# Side-chain replacements in a minibinder against a Sphingobium DUF6961 family protein

The target was a DUF6961 family protein from Sphingobium.

Target sequence: MLDDWDLWAAAQQVIKQHGAKAPVYVTQRIGELAAAGDLDGVQAWQAIAERVDQLMDYRTGRPLNKQ

Starting binder sequence: SSKELKKELLQAVADVIKVSLVMIGKKAGVSEDDVKKYEKKLDEAEDNEEELEEANEDALEYLKELAKKAGGPMVKLAELIAKLAEIVKRYQ

A model of the two together, with the target as the first chain:
């Protein structure tokens, strides 16, 4: 299980790499992990998805631009 | 746009639900025909945001029923997918 700092860092990296599509990317990632039966992976990526959503809401009301 | 993004996100969630229905349905011992009914509804709604959001919600209710039958970690999986669907509702 990732700690809180790791989850926020992962969320920021996903946004850096995927921009506006970050929520779509994390959702697709969750689907892949579910298909593989990797429930620990689903749980970790769901926690990342929640943080992606918050970062988009807090900074602009829209997804972050690439940095 | 944010509306196009919400539609794409709903479609990605629908894909997660379809995968999960197959996996959890097997564990719950339900027929493939019952699962296929929901898969068909999701596919038919795919291009309409409002229909897809409703279809996702209906399929999630069924998924939670299946998870209860399958037991164990499948209940947790259904809960995680439900949280994912709730995030989608925040996009306007």
């Amino acid at each position: 299980m990732l700690d809180d700092w790791d989850l926020w860092a992962a969320a920021q990296q996903v946004i850096k790499q995927h921009g506006a599509k970050a929520p779509v990317y994390v959702t697709q990632r969750i689907g892949e992990l579910a298909a593989a039966g990797d429930l620990d992976g689903v749980q970790a990526w769901q926690a990342i998805a929640e943080r992606v959503d918050q970062l988009m809401d807090y900074r602009t009301g829209r997804p972050l631009n690439k940095q | 746009s944010s509306k196009e993004l919400k539609k794409e996100l709903l479609q990605a969630v629908a894909d997660v639900i379809k995968v999960s229905l197959v996996m959890i349905g097997k564990k719950a011992g339900v027929s493939e025909d019952d699962v296929k009914k929901y898969e068909k509804k999701l596919d038919e709604a795919e291009d309409n945001e409002e229909e897809l959001e409703e279809a996702n919600e209906d399929a999630l209710e069924y998924l939670k029923e299946l998870a209860k039958k399958a037991g164990g970690p499948m209940v947790k999986l259904a809960e995680l997918i439900a949280k994912l669907a709730e995030i989608v509702k925040r996009y306007q």

All structures were generated by a model, and all effects on binding were predicted from them rather than measured.

## Round 1

The binder replacement L84Y ranked far worse than the starting design, which remained the parent. L84, on helix 4, had rested against target I30, and the variant could not be placed reliably. The site probably lacked room for a large ring bearing a hydroxyl.

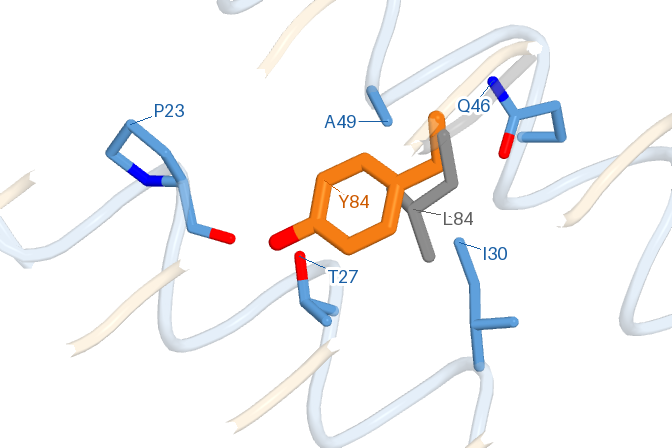
L84Y laid onto the parent's pose near target T27, I30 and Q46, with the old side chain gray, the new one orange and target residues blue. Here and below, any dashes link polar atoms that lie close in one sampled model; only those that persist from model to model count as bonds in the text.

## Round 2

E8D/I87H/Y91F ranked worse. D8 kept the salt bridge to target K21, and position 91 stayed marginal. H87 formed a hydrogen bond to target D53, but binder R90 lost its salt bridge to that residue, possibly a poor exchange.

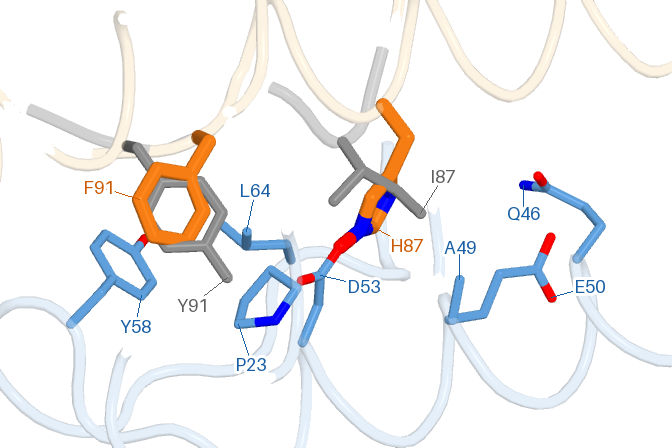
I87H and Y91F with target P23, E50, D53 and Y58.

## Round 3

E8Y was predicted to bind far more weakly. Glutamate had paired with target K21 and lain against target V24, whereas tyrosine only grazed the valine. Binder L5 and V16 also lost contacts, suggesting that the charge pair helped to seat helix 1.

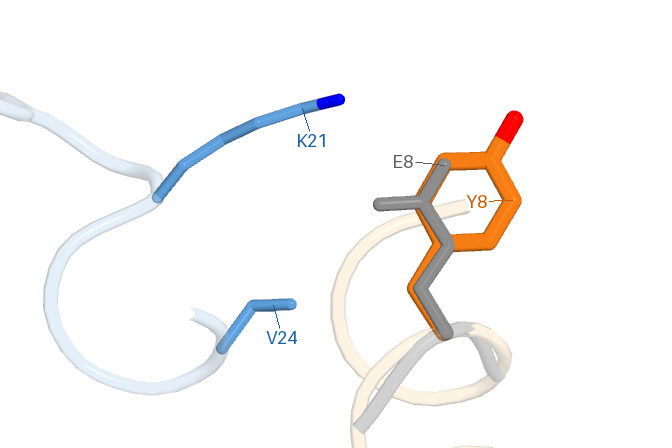
E8Y beside target K21 and V24.

## Round 4

L5Y/V16D/L80F ranked far below the parent and yielded no dependable complex. L5 had contacted target A20 and K21, V16 target T27, and L80 target V42, Q43 and Q46. Crowding by either ring, or burial of the aspartate's charge, could have been responsible.

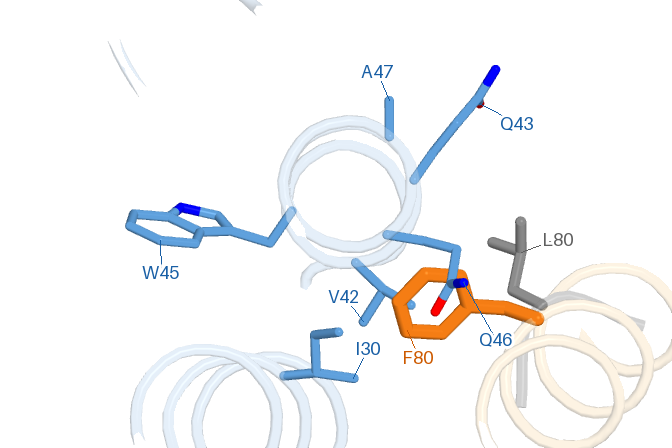
L80F laid onto the parent's pose near target V42, Q43 and Q46.

## Round 5

L80N ranked better and became the parent. Leucine had spanned target V42, Q43 and Q46, while asparagine retained only the last. A small amide may have suited the neighbouring glutamines, but the contacts alone did not explain the gain.

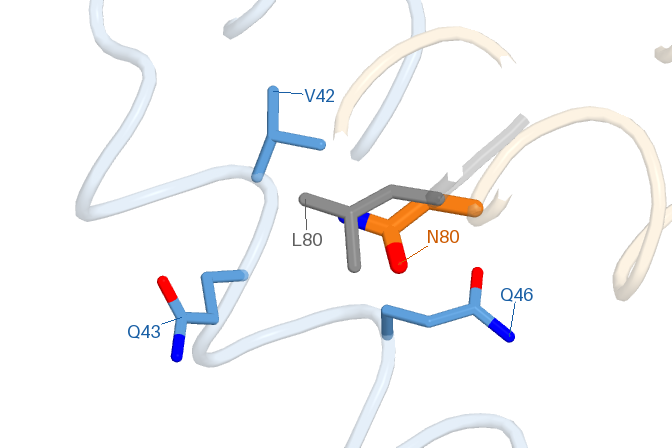
L80N with target V42, Q43 and Q46.

## Round 6

With A12L/L77M/I87S, the design ranked far worse and its placement became uncertain. A12 had sat against target T27, L77 against target L39 and V42, and I87 against target D53. Leucine may have overfilled the first site, or serine left the last underpacked.

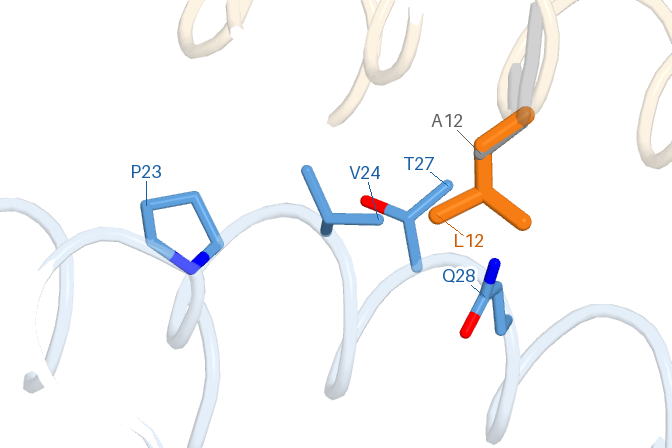
A12L laid onto the parent's pose near target V24, T27 and Q28.

## Round 7

L5T/K83R/Y91R ranked far worse, with no reliable binding mode. In the parent, L5 met target A20 and K21, Y91 met target Y58, and K83 lay along target Q46 while pairing with target E50. Arginine preserved the charge at 83, so lost packing at 5 or 91 was a plausible, unproven cause.

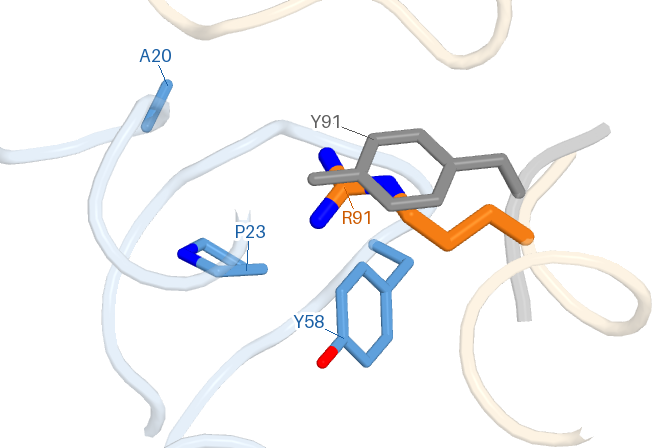
Y91R laid onto the parent's pose near target A20, P23 and Y58.

## Round 8

K7L/M23V/V75E left the ranking essentially unchanged and was not kept. Positions 7 and 75 had no persistent contact with the target before or after, and the shorter V23 largely withdrew from target A34. Binder K83 lost its salt bridge to target E50, perhaps offset by new packing from binder L84 and I87.

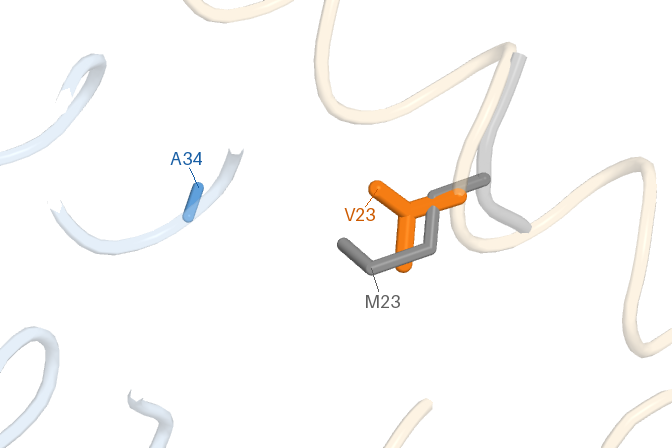
M23V beside target A34.

## Round 9

K83S was predicted to bind much more weakly. Serine gave up both the packing on target Q46 and the salt bridge to target E50. Because the bridge had vanished without net cost in round 8, lysine's long aliphatic stem may have mattered at least as much as its charge.

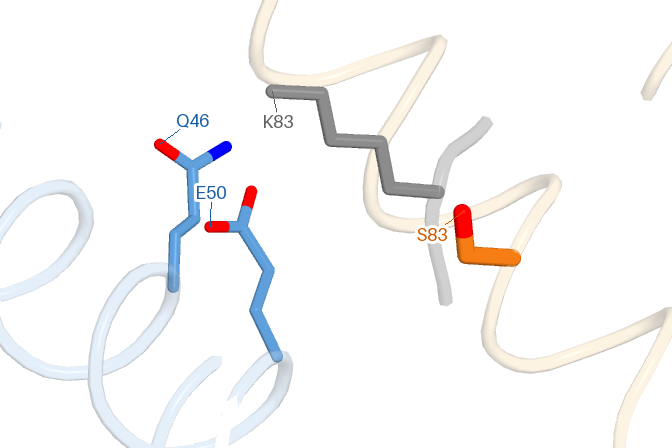
K83S with target Q46 and E50.

## Round 10

L77M/N80H/I87F was predicted to bind more tightly, and all three replacements passed into the new parent. M77 kept leucine's contacts with target L39 and V42 and extended to target A34 and G37. H80 reached target V42 and Q43 as well as Q46, and F87 covered target A49 and E50 as well as D53.

Broader packing by a flexible chain and two flat rings probably outweighed contacts lost at binder V19 and P73, although no replacement could be credited alone. L77M had also been present in round 6, so a poorly ranked combination did not rule out each of its parts.

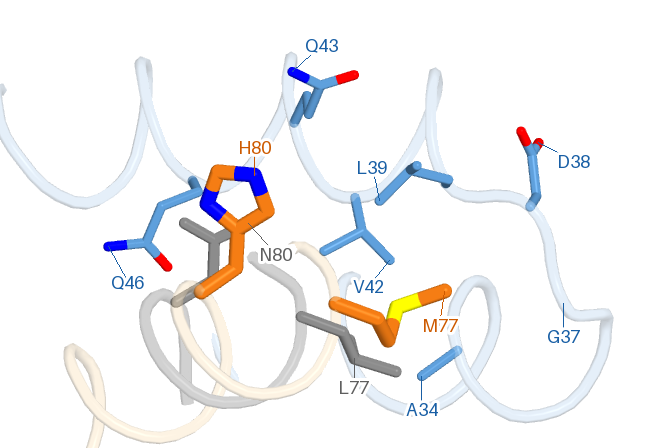
L77M and N80H with target A34, G37, L39, V42, Q43 and Q46.

## Round 11

V13L/K37E/H80N ranked about level with the parent, which was retained. Position 13 still only brushed target T27, and position 37, on helix 2, stayed out of the interface. N80 held target Q43 and Q46 but released target V42, while binder L84 gained possibly compensating contacts with target T27 and Q46.

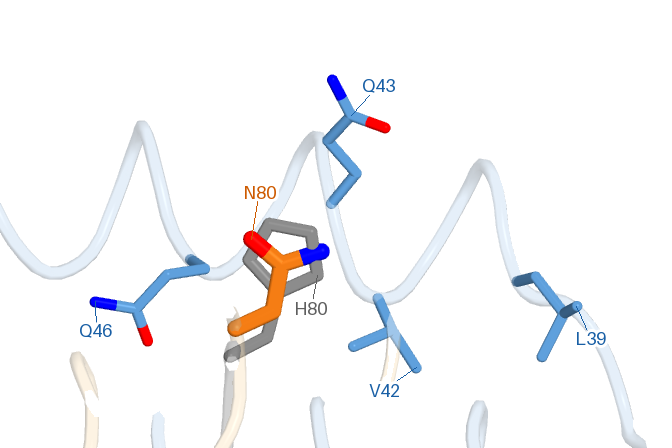
H80N with target L39, V42, Q43 and Q46.

## Round 12

Predicted binding weakened with A14S/V75E/H80N. Neither 14 nor 75 engaged the target steadily, and N80 kept only target Q46, adding a backbone hydrogen bond. The binder shifted, and its V16, K76 and M77 lost contacts. Since V75E and H80N had each been tolerated earlier, A14S or the combination may have been responsible.

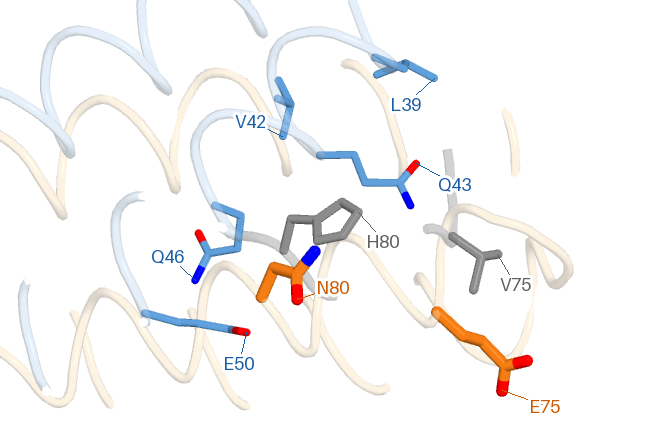
H80N and V75E with target L39, V42, Q43 and Q46.

## Round 13

V16A/V19A/F87I made little difference to the ranking and was not adopted. A16 drew back from target T27 and G31, A19 kept target A35 but not G31, and I87 retained only target D53. The extra reach of the valines and the phenyl ring thus appeared dispensable here.

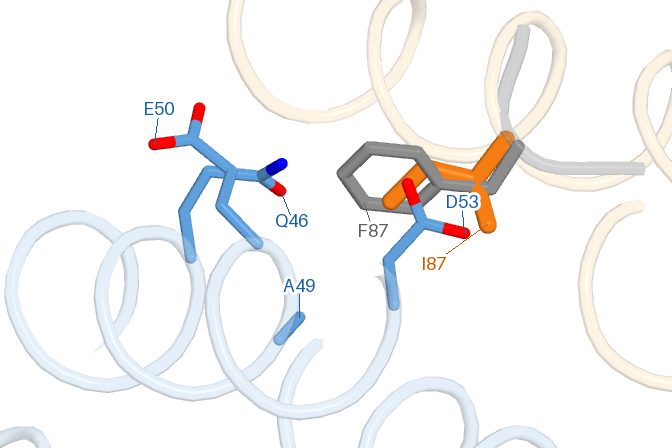
F87I with target A49, E50 and D53.

## Round 14

L9G/M23Q/F87L ranked worse, and the binder moved on the target. G9 surrendered nearly all of leucine's packing on target P23 and V24. Q23 exchanged contact with target G37 for a hydrogen bond to the backbone of target A34, and L87 left target A49 and E50 while gaining target P23. Glycine, which lacks a side chain and tends to destabilise helices, was a likely contributor.

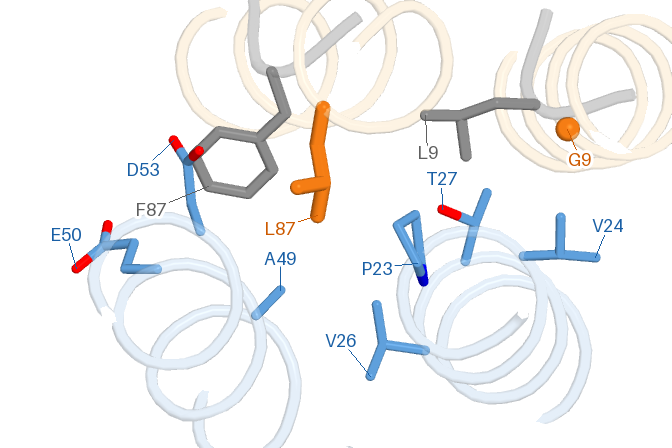
F87L and L9G with target P23, V24, A49, E50 and D53.

## Round 15

L9A/V13S/M23D ranked far worse, and no trustworthy complex emerged. It shortened the side chain covering target P23 and V24, made a marginal contact with target T27 polar, and put a charge where methionine had met target G37. The combined loss of nonpolar surface on helix 1 was the probable cause.

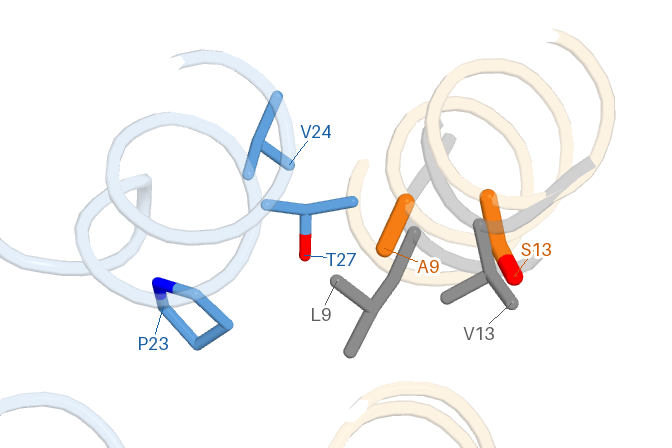
L9A and V13S laid onto the parent's pose near target P23, V24 and T27.

## Round 16

Much weaker binding was predicted for V19T/M23I/Q92V. T19 lost target G31, I23 moved from target G37 to A35, and the terminal V92 found a new contact with target R59. Binder K76 also left target L39, and M77 left target G37 and V42, suggesting that the replacements on helix 1 disturbed the adjacent packing of helix 4.

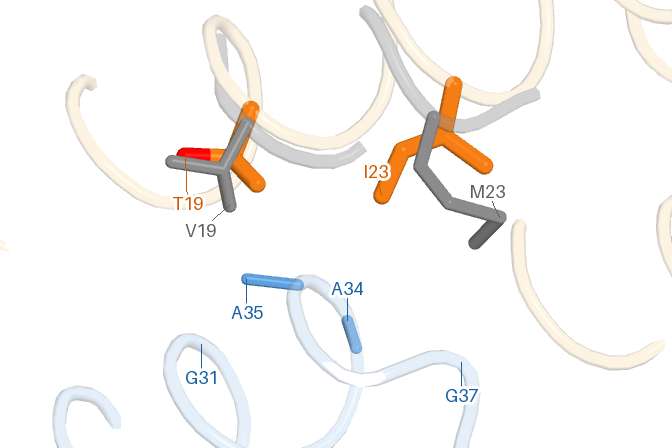
M23I and V19T with target G31, A34, A35 and G37.

## Round 17

H80L/F87I/Q92N ranked about the same, so the parent stood. L80 met target V42, Q43 and Q46 as histidine had, I87 kept target E50 and D53, and position 92 remained free. With 80 and 87 restored to their starting residues, the result pointed indirectly to M77 as a source of the gain, although Q92N prevented a clean comparison.

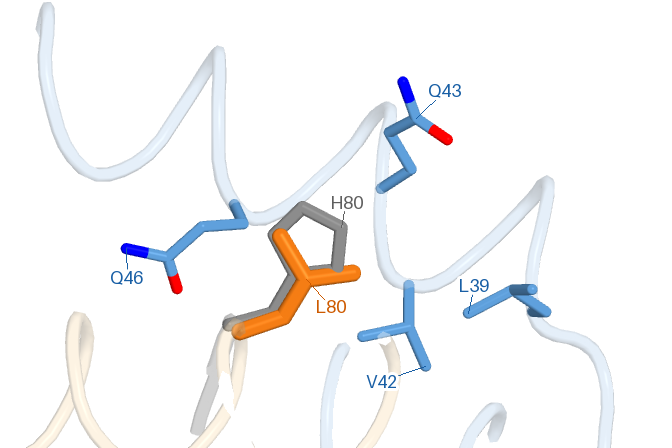
H80L with target V42, Q43 and Q46.

## The final design and the target's preferences

The best design came from round 10. It carried L77M/L80H/I87F relative to the start, ranked far better than that design, and had a confidently predicted interface.

Final binder sequence: SSKELKKELLQAVADVIKVSLVMIGKKAGVSEDDVKKYEKKLDEAEDNEEELEEANEDALEYLKELAKKAGGPMVKMAEHIAKLAEFVKRYQ

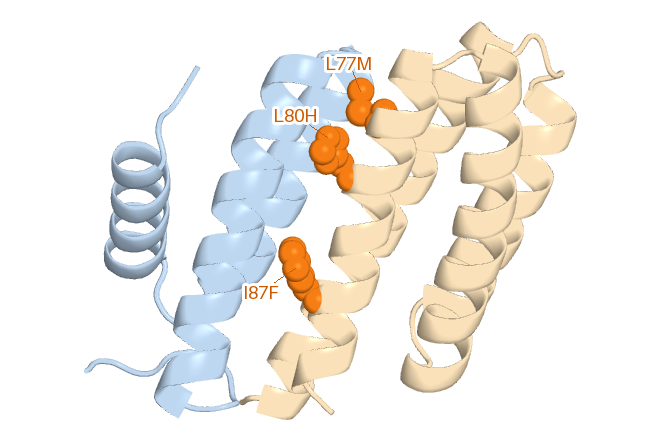
The final complex, with the target pale blue, the binder pale orange and the side chains of L77M/L80H/I87F as orange spheres.

The predictions favored an interface carried by binder helices 1 and 4. On helix 1, they favored an acidic residue at 8 for target K21, leucines at 5 and 9 for the target surface from A20 to V24, and a small residue at 12 against target T27. Valine or alanine served at 16 and 19, and methionine at 23. Except at position 8, this evidence came from combined replacements.

On helix 4, they favored methionine at 77 against target A34, G37, L39 and V42, lysine at 83 along target Q46, and leucine at 84 against target I30. Binder R90 paired with target D53 but was never varied. Position 80 accepted histidine, asparagine or leucine depending on context, and 87 accepted phenylalanine or isoleucine.

The clearest choices to avoid were tyrosine at 8 or 84 and serine at 83. Less directly, the predictions also disfavored shortening L9, enlarging A12, placing aspartate at 16 or 23, and combining threonine at 19 with isoleucine at 23.